# Mutating a minibinder against an HxlR family regulator

The target was an HxlR family transcriptional regulator from Ohtaekwangia koreensis.

Target sequence: MVAKKENSTNSLNNKVLTKCPMSYTIEMIGGRWKTIILYQLRNDSLRFGQLKKMLPLITEKMLAQQLKQLEIDGLVVRDAKKAIPPHVEYYLSESGKTLLPILTSMADWGQNHNPLTKEC

Starting binder: SDLEDLIEMLSDMFPDMMYEEAEFVIKALKSGEMTKEHLKEFLEDMGVEDPEQEAEMIMEMIAELQ

Structure prediction before any mutation:
Amino acid sequence: MVAKKENSTNSLNNKVLTKCPMSYTIEMIGGRWKTIILYQLRNDSLRFGQLKKMLPLITEKMLAQQLKQLEIDGLVVRDAKKAIPPHVEYYLSESGKTLLPILTSMADWGQNHNPLTKEC
Amino acid sequence: SDLEDLIEMLSDMFPDMMYEEAEFVIKALKSGEMTKEHLKEFLEDMGVEDPEQEAEMIMEMIAELQ
Repeated sequence: MVAKKENSTNSLNNKVLTKCPMSYTIEMIGGRWKTIILYQLRNDSLRFGQLKKMLPLITEKMLAQQLKQLEIDGLVVRDAKKAIPPHVEYYLSESGKTLLPILTSMADWGQNHNPLTKEC
Repeated sequence: SDLEDLIEMLSDMFPDMMYEEAEFVIKALKSGEMTKEHLKEFLEDMGVEDPEQEAEMIMEMIAELQ
């Protein structure tokens, strides 16, 4: 089995990381903002301004970048209608919805261990 | 062109807005299909702090293209 030549050392490390199920999940939804954004979308579609208001600490540029990556990864749908006025909403894709049990468990853990949960 | 410059300006104002969406807005405003009130609503949805002021500025820029 020599059909696939290994690339540089960096390439090998990336391939190993992508095979691990936990590493794959972290690449898809890891970081500070992706899980939080996905969780905000759990009940309804939201417009960009609504998401920004719910997440005041994220910059507009970062929010747009995170939403774009979530769309590319197939977890969020950007629904842009050419109505008058234009209407753009974000919602969880069918694949993104499969994360809801995981996101809910993360939120439940946080609620049970964060003394400030009543403010979230 | 002045039209293309205005479209580019609008798309650059909002990180979430695609060039094609900005183009749609500018053209709809020029044709009269989209009013200033529609523009203000759109700007509010994009998270603009002062939608009235921004809408007024954009409408003035479009009027100068006439």

All structures and binding outcomes here were computational estimates, and none was measured.

## Step 1: E33D, H38E, E41K

With E33D, H38E and E41K, the binder was predicted to bind more weakly than the starting design, which remained the baseline. In its third helix, His38 had rested against target Ile84 and Pro85, whereas Glu38 reached only Pro85. Lys41 left Pro85 and put a positive charge near target Arg47, probably an unfavorable pairing. Position 33 still only grazed the target, while binder Asp16 lost its salt bridge to target Arg78.

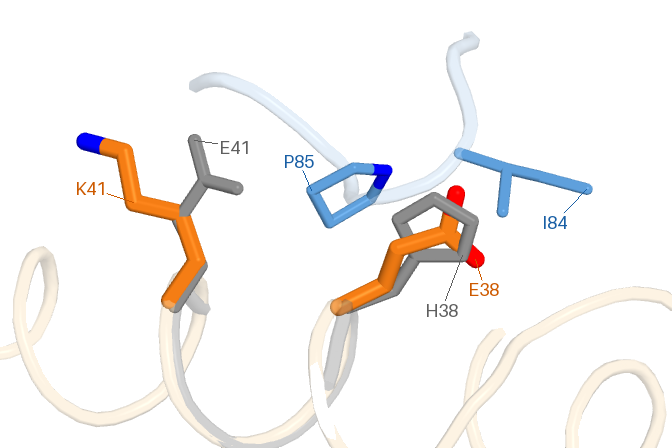
H38E and E41K by target Ile84 and Pro85, with old side chains gray, new ones orange and target residues blue. Here and below, any dashes link polar atoms that lie close in one sampled model; only those that persist from model to model count as bonds in the text.

## Step 2: D16L, F24L, E41L

Predicted engagement of the target by the D16L, F24L, E41L variant fell sharply. No reliable complex emerged, so only the old contacts offered clues. Binder Asp16 had bonded to target Arg78 and Tyr90, Phe24 had covered the target loop from Lys82 to Pro86, and Glu41 had touched its Pro85. Any of the leucines could have been responsible, and none was kept.

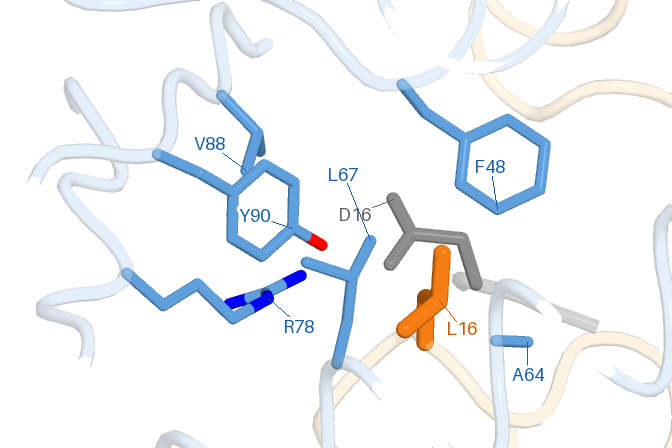
D16L among target residues including Phe48, Arg78 and Tyr90.

## Step 3: D16P, M34F, E41M

Putting D16P, M34F and E41M on the binder sent predicted binding far below the baseline. The variant could not be placed with confidence. Proline may have distorted the binder loop whose backbone bonded to target Arg78, or rigid Phe34 may have fitted poorly where flexible methionine had lain against target Ile84, Pro85 and Pro86.

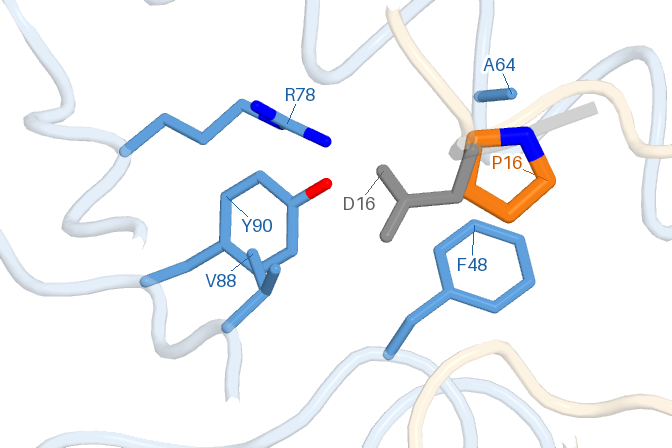
D16P near target Phe48, Arg78 and Tyr90.

## Step 4: D16G, M18W, G47A

Compared with the baseline, the binder carrying D16G, M18W and G47A gained predicted affinity, and all three mutations were kept. Binder Gly47 had only skimmed the surface, but Ala47 nestled against target Phe48, Lys52 and Glu60, plausibly filling a small hollow. Trp18 lay against target Arg78, as methionine had, offering the cation an aromatic face.

Binder Gly16 gave up the salt bridge to target Arg78 and the contacts with Phe48 and Tyr90, yet kept its backbone hydrogen bond to Arg78. The aspartate side chain was therefore dispensable in this combination. Binder Glu21 and Met46 also settled against target Val88.

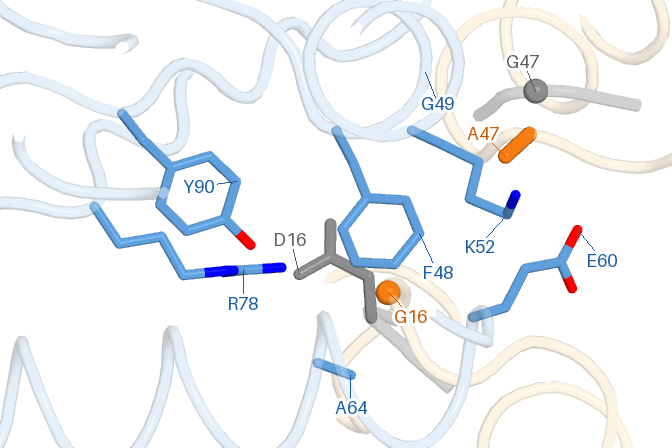
D16G and G47A with target Phe48, Lys52, Glu60 and Arg78.

## Step 5: E21A, V25P, E44S

What E21A, V25P and E44S did, basically, was slash predicted binding, leaving no trustworthy bound structure. Ala21 could not supply the glutamate's salt bridge to target Arg78. Pro25, replacing a valine that had touched target Pro86, probably disturbed the binder's second helix, since proline lacks the amide hydrogen that helices rely on. Binder Glu44 had been peripheral.

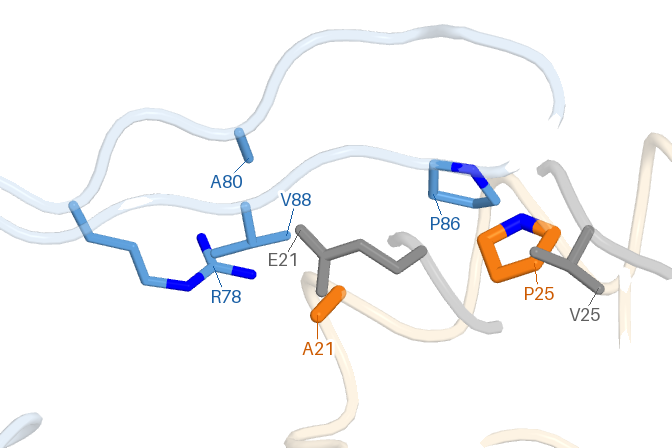
E21A and V25P beside target Arg78, Pro86 and Val88.

## Step 6: E44V, D45E, A47F

The E44V, D45E, A47F binder was computed to bind more weakly than the baseline. Glu45 preserved the salt bridge to target Arg47 and the backbone bond to Gly49, and added a hydrogen bond to target His87. Binder Val44 made no lasting contact. Phe47 lost target Phe48 and spread onto Gly49 and Lys53, suggesting that the ring was too big for alanine's niche.

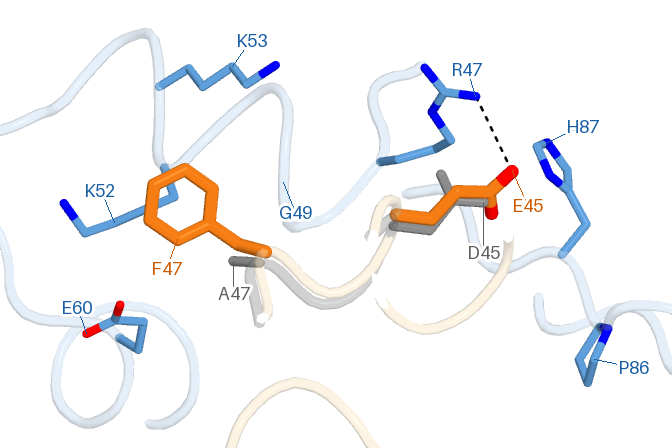
D45E and A47F with target Arg47, Gly49, Lys53 and His87.

## Step 7: F24Y, V25T, A28H

Modelled engagement by the F24Y, V25T, A28H variant intensified, making it the new baseline. In the binder's second helix, Tyr24 stayed on the target loop, where its hydroxyl allowed hydrogen bonding to the backbone of Lys82 and Ala83. It let go of target Ile84, which His28 now covered, while Thr25 drew back from target Pro86. Better pairing with that loop was a plausible cause, though no mutation was tested alone.

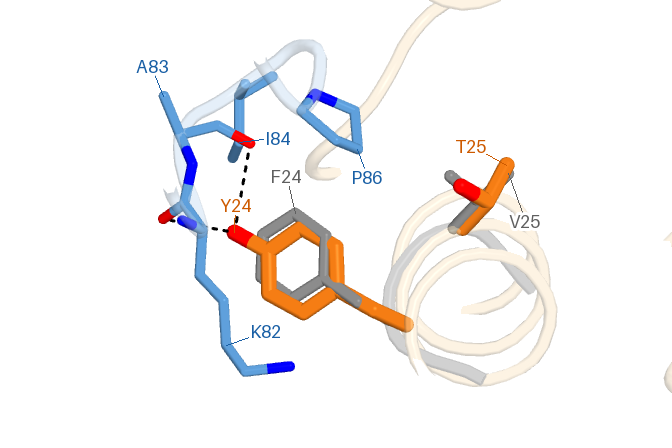
F24Y and V25T against target Lys82, Ala83, Ile84 and Pro86.

## Step 8: H38Q, V48A, I62L

H38Q, V48A and I62L on the binder moved predicted binding up, and all were carried forward. Gln38 retained histidine's contacts with target Ile84 and Pro85 and added a hydrogen bond to the Ile84 backbone. Binder positions 48 and 62 had no persistent target contact before or after, but could have acted through the fold. The gain came despite binder Glu49 approaching the like-charged target Glu60.

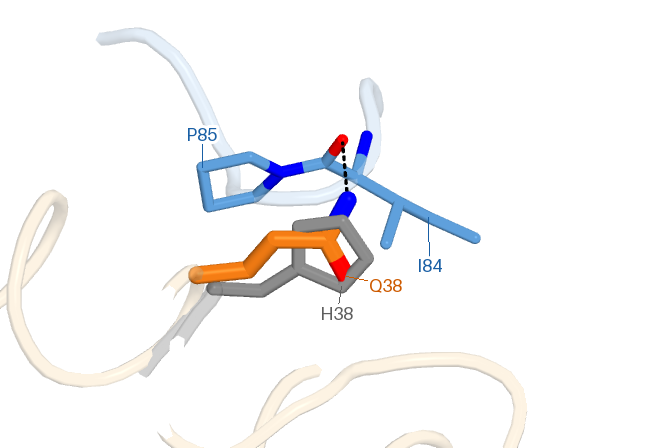
H38Q next to target Ile84 and Pro85.

## Step 9: W18P, Q38D, F42E

Against the baseline, the binder with W18P, Q38D and F42E showed a large loss of predicted affinity. Pro18 still met target Arg78, but Asp38 lost its hold on target Ile84, and binder Tyr24 no longer bonded to target Lys82. Glu42 remained against target Pro86, where replacing a hydrophobic ring with a charge probably carried a desolvation cost.

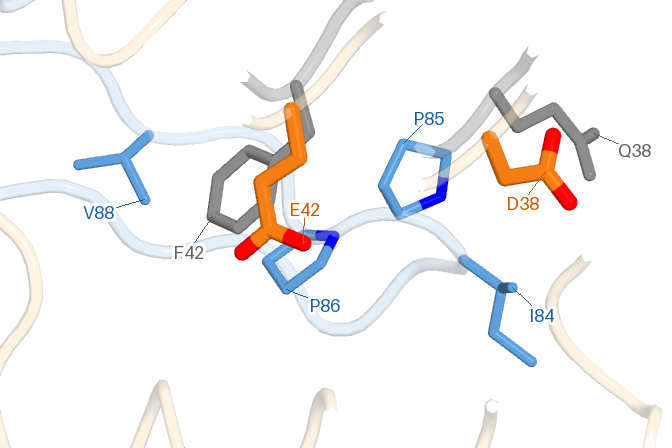
Q38D and F42E by target Ile84, Pro85 and Pro86.

## Step 10: P15M, E41R, F42Q

In short, P15M, E41R and F42Q greatly reduced predicted binding, and the binder's placement became uncertain. Its Pro15 had leaned on target Glu60 and Lys61 and may have stiffened its own loop. Gln42 brought a polar amide to the position facing target Pro86, and Arg41 reversed a charge next to target Pro85. Their effects could not be separated.

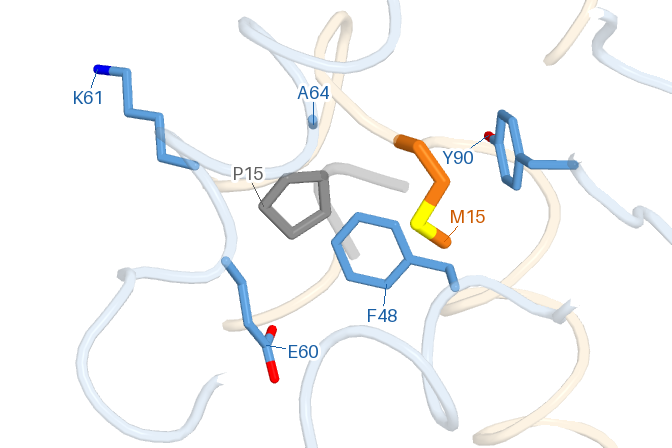
P15M near target Phe48, Glu60 and Lys61.

## Step 11: E4K, Y24F, H28A

With E4K, Y24F and H28A, the binder was predicted to bind about as strongly as the baseline, which stayed in place. Phe24 lost the hydrogen bonds to the target backbone but regained target Ile84 as Ala28 withdrew from it, perhaps an even trade. Binder position 4 stayed out of the interface.

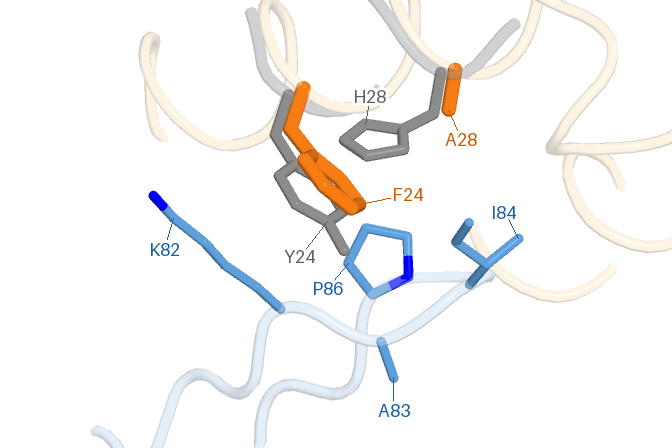
Y24F and H28A along target Lys82, Ala83, Ile84 and Pro86.

## Step 12: W18Y, Y24F, E54D

Computed engagement by the W18Y, Y24F, E54D variant was essentially unchanged, and it was not adopted. Tyr18 kept an aromatic ring on target Arg78 and added a hydrogen bond to target Glu71. Phe24 again exchanged hydrogen bonding for contact with target Ile84, while binder position 54 remained uninvolved.

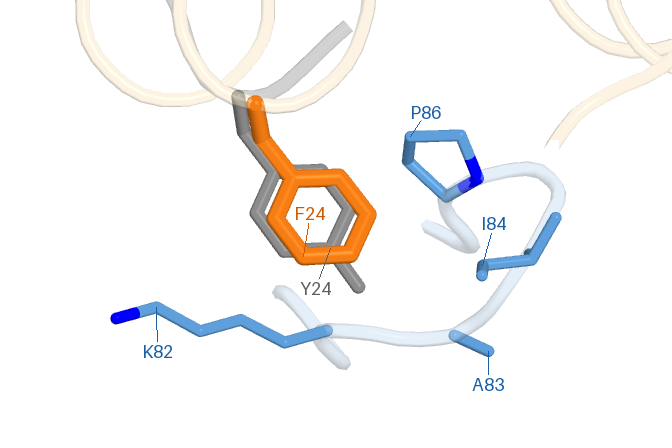
Y24F beside target Lys82, Ala83, Ile84 and Pro86.

## Step 13: G16A, Y24L, D45L

G16A, Y24L and D45L drove predicted binding steeply down, with no dependable model of the complex. Leu45 could not reproduce aspartate's salt bridge to target Arg47, and Leu24 lacked the flat ring that had covered the target loop. Ala16 might also have restricted the binder backbone near target Arg78. As in step 2, leucine at 24 was a suspect with company.

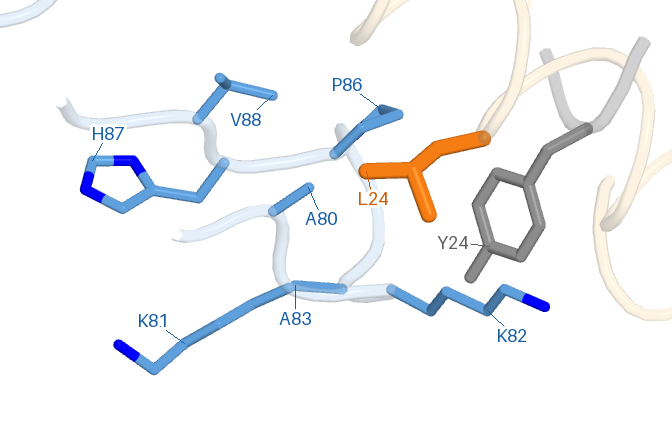
Y24L, with the variant laid onto the earlier design's pose, near target Lys82, Ala83 and Pro86.

## Step 14: T25N, H28F, F42Y

Relative to the baseline, the T25N, H28F, F42Y binder lost a great deal of predicted affinity. No convincing binding mode was available to explain why. Binder Phe42 had sat on target Pro86, where an added hydroxyl may have lacked room or a partner. Asn25 is also a poor helix former, and Phe28 enlarged the side chain facing target Ile84.

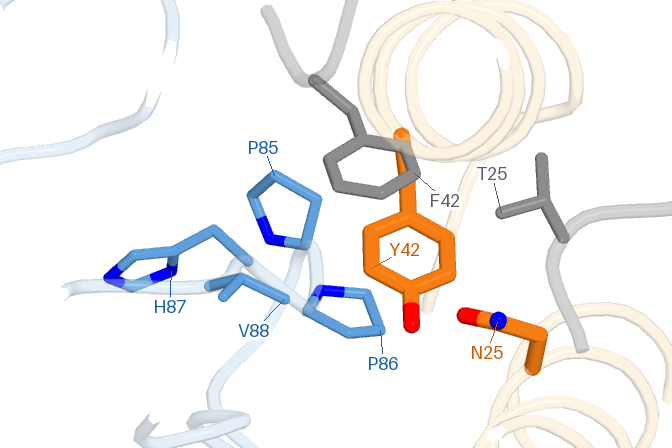
F42Y and T25N with target Pro85, Pro86, His87 and Val88.

## Step 15: T25I, Q38E, F42E

The net effect of T25I, Q38E and F42E was much weaker predicted binding. Ile25 made fuller contact with target Pro86, and Glu42 even bonded to the backbone of target His87. However, Glu38 lost target Ile84, and binder Tyr24 lost its bond to target Lys82. As in step 9, acids seemed ill suited to this largely nonpolar stretch of the target.

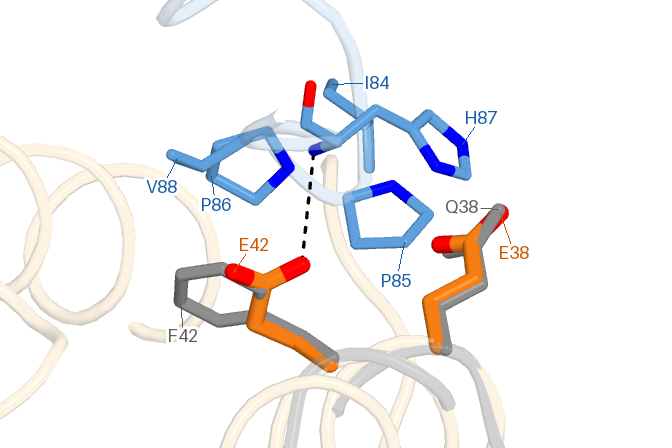
F42E and Q38E by target Ile84, Pro85, Pro86 and His87.

## Step 16: Y24F, E41G, F42L

The Y24F, E41G, F42L binder was expected to bind about as well as the baseline, which was retained. Leu42 still covered target Pro86, suggesting that hydrophobicity mattered more there than aromaticity. Gly41 gave up target Pro85 at no evident net cost, and Phe24 again swapped hydrogen bonds for contact with target Ile84.

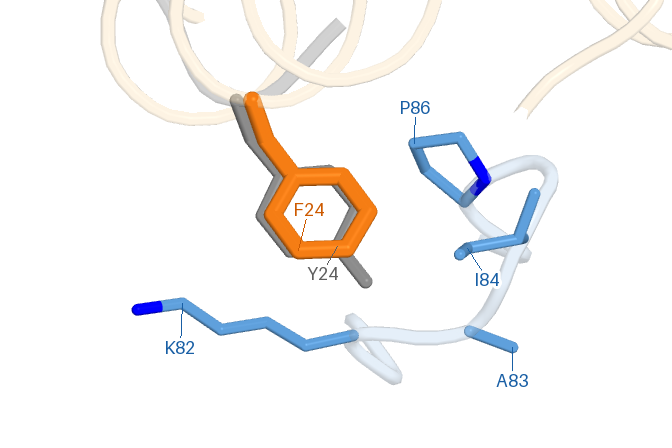
Y24F facing target Lys82, Ala83, Ile84 and Pro86.

## Step 17: Y24F, E33G, Q38N

Predicted engagement by the Y24F, E33G, Q38N variant held roughly steady, so the baseline stood. Binder Phe24 and Asn38 both lost their hydrogen bonds to the target loop while staying in contact with it, and Gly33 merely brushed target Ile84, as glutamate had. Covering the loop appeared more important than bonding to its backbone.

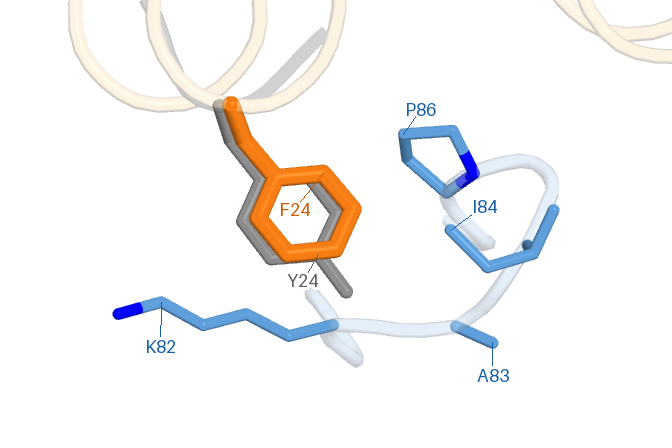
Y24F with target Lys82, Ala83, Ile84 and Pro86.

## Step 18: M17L, H28I, A47R

M17L, H28I and A47R on the binder pushed predicted binding far down. Arg47 lost alanine's contact with target Phe48 and sat close to target Lys52, so both bulk and repulsion were plausible causes. Ile28 gained target Pro86, but binder Met34 lost it, and binder Tyr24 and Gln38 shed some loop contact. Leu17 stayed at the fringe of target Arg78.

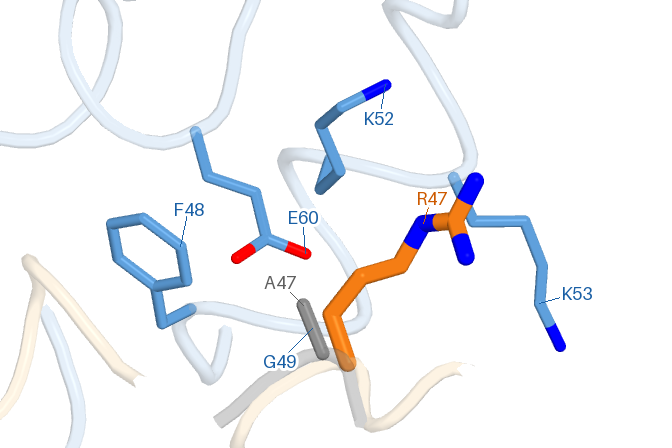
A47R among target Phe48, Gly49, Lys52 and Glu60.

## Step 19: E33A, Q38H, E41F

Compared with the baseline, the binder carrying E33A, Q38H and E41F showed no real change in predicted affinity and was not kept. His38 held target Ile84 and Pro85 without glutamine's hydrogen bond, a reason not to credit that bond alone for step 8. Phe41 only skimmed target Pro85, and Ala33 remained marginal. Added contacts from binder Glu21 to target Val88 and binder Tyr24 to target Ile84 may have compensated.

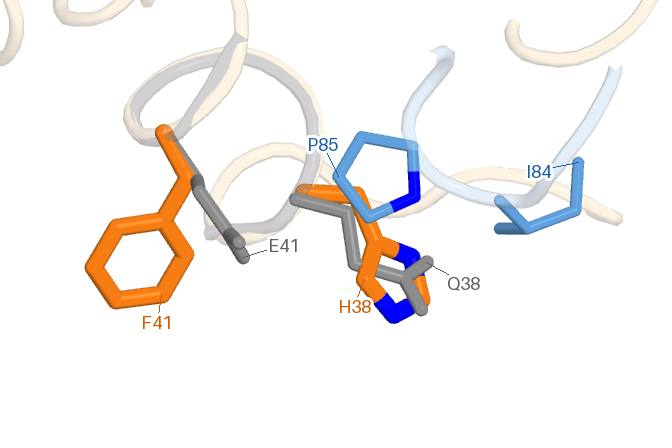
Q38H and E41F next to target Ile84 and Pro85.

## The final design and what this target wanted

The best design was the one from step 8, predicted to bind far better than the start. It carried D16G, M18W, F24Y, V25T, A28H, H38Q, G47A, V48A and I62L.

Final binder: SDLEDLIEMLSDMFPGMWYEEAEYTIKHLKSGEMTKEQLKEFLEDMAAEDPEQEAEMIMEMLAELQ

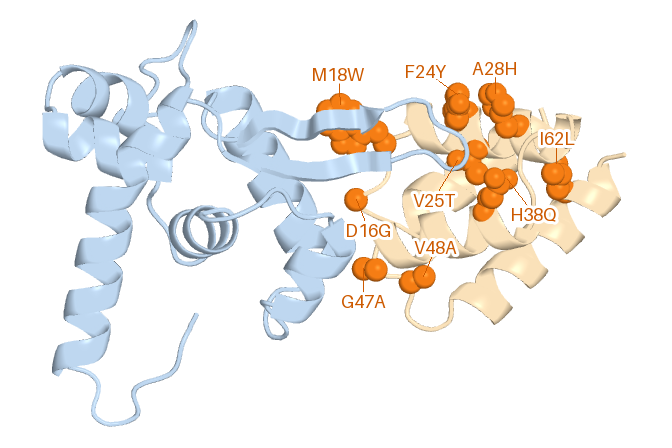
The final complex, with the target pale blue, the binder pale orange and side chains that differ from the start as orange spheres.

Because mutations always came in groups, the preference at each position was an inference. The predictions favored covering the target loop from Lys82 to Pro86 with uncharged side chains: tyrosine or phenylalanine at binder position 24, phenylalanine or leucine at 42, and glutamine, asparagine or histidine at 38, supported by His28 and Met34.

Around target Arg78, they favored a backbone hydrogen bond from binder Gly16, an aromatic ring at 18 and a salt bridge from Glu21, with the binder's Pro15 resting on target Glu60 and Lys61. They also favored binder Asp45 pairing with target Arg47 and Gly49, binder Met46 on target Val88, and a small alanine at binder position 47 against target Phe48.

The binder changes to avoid, judging by the weaker predictions, were acids at 38, polar groups at 42 (even tyrosine's hydroxyl), leucine at 24, bulky residues at 47, positive charges at 41, proline within the second helix, and removal of the acids at 21 or 45.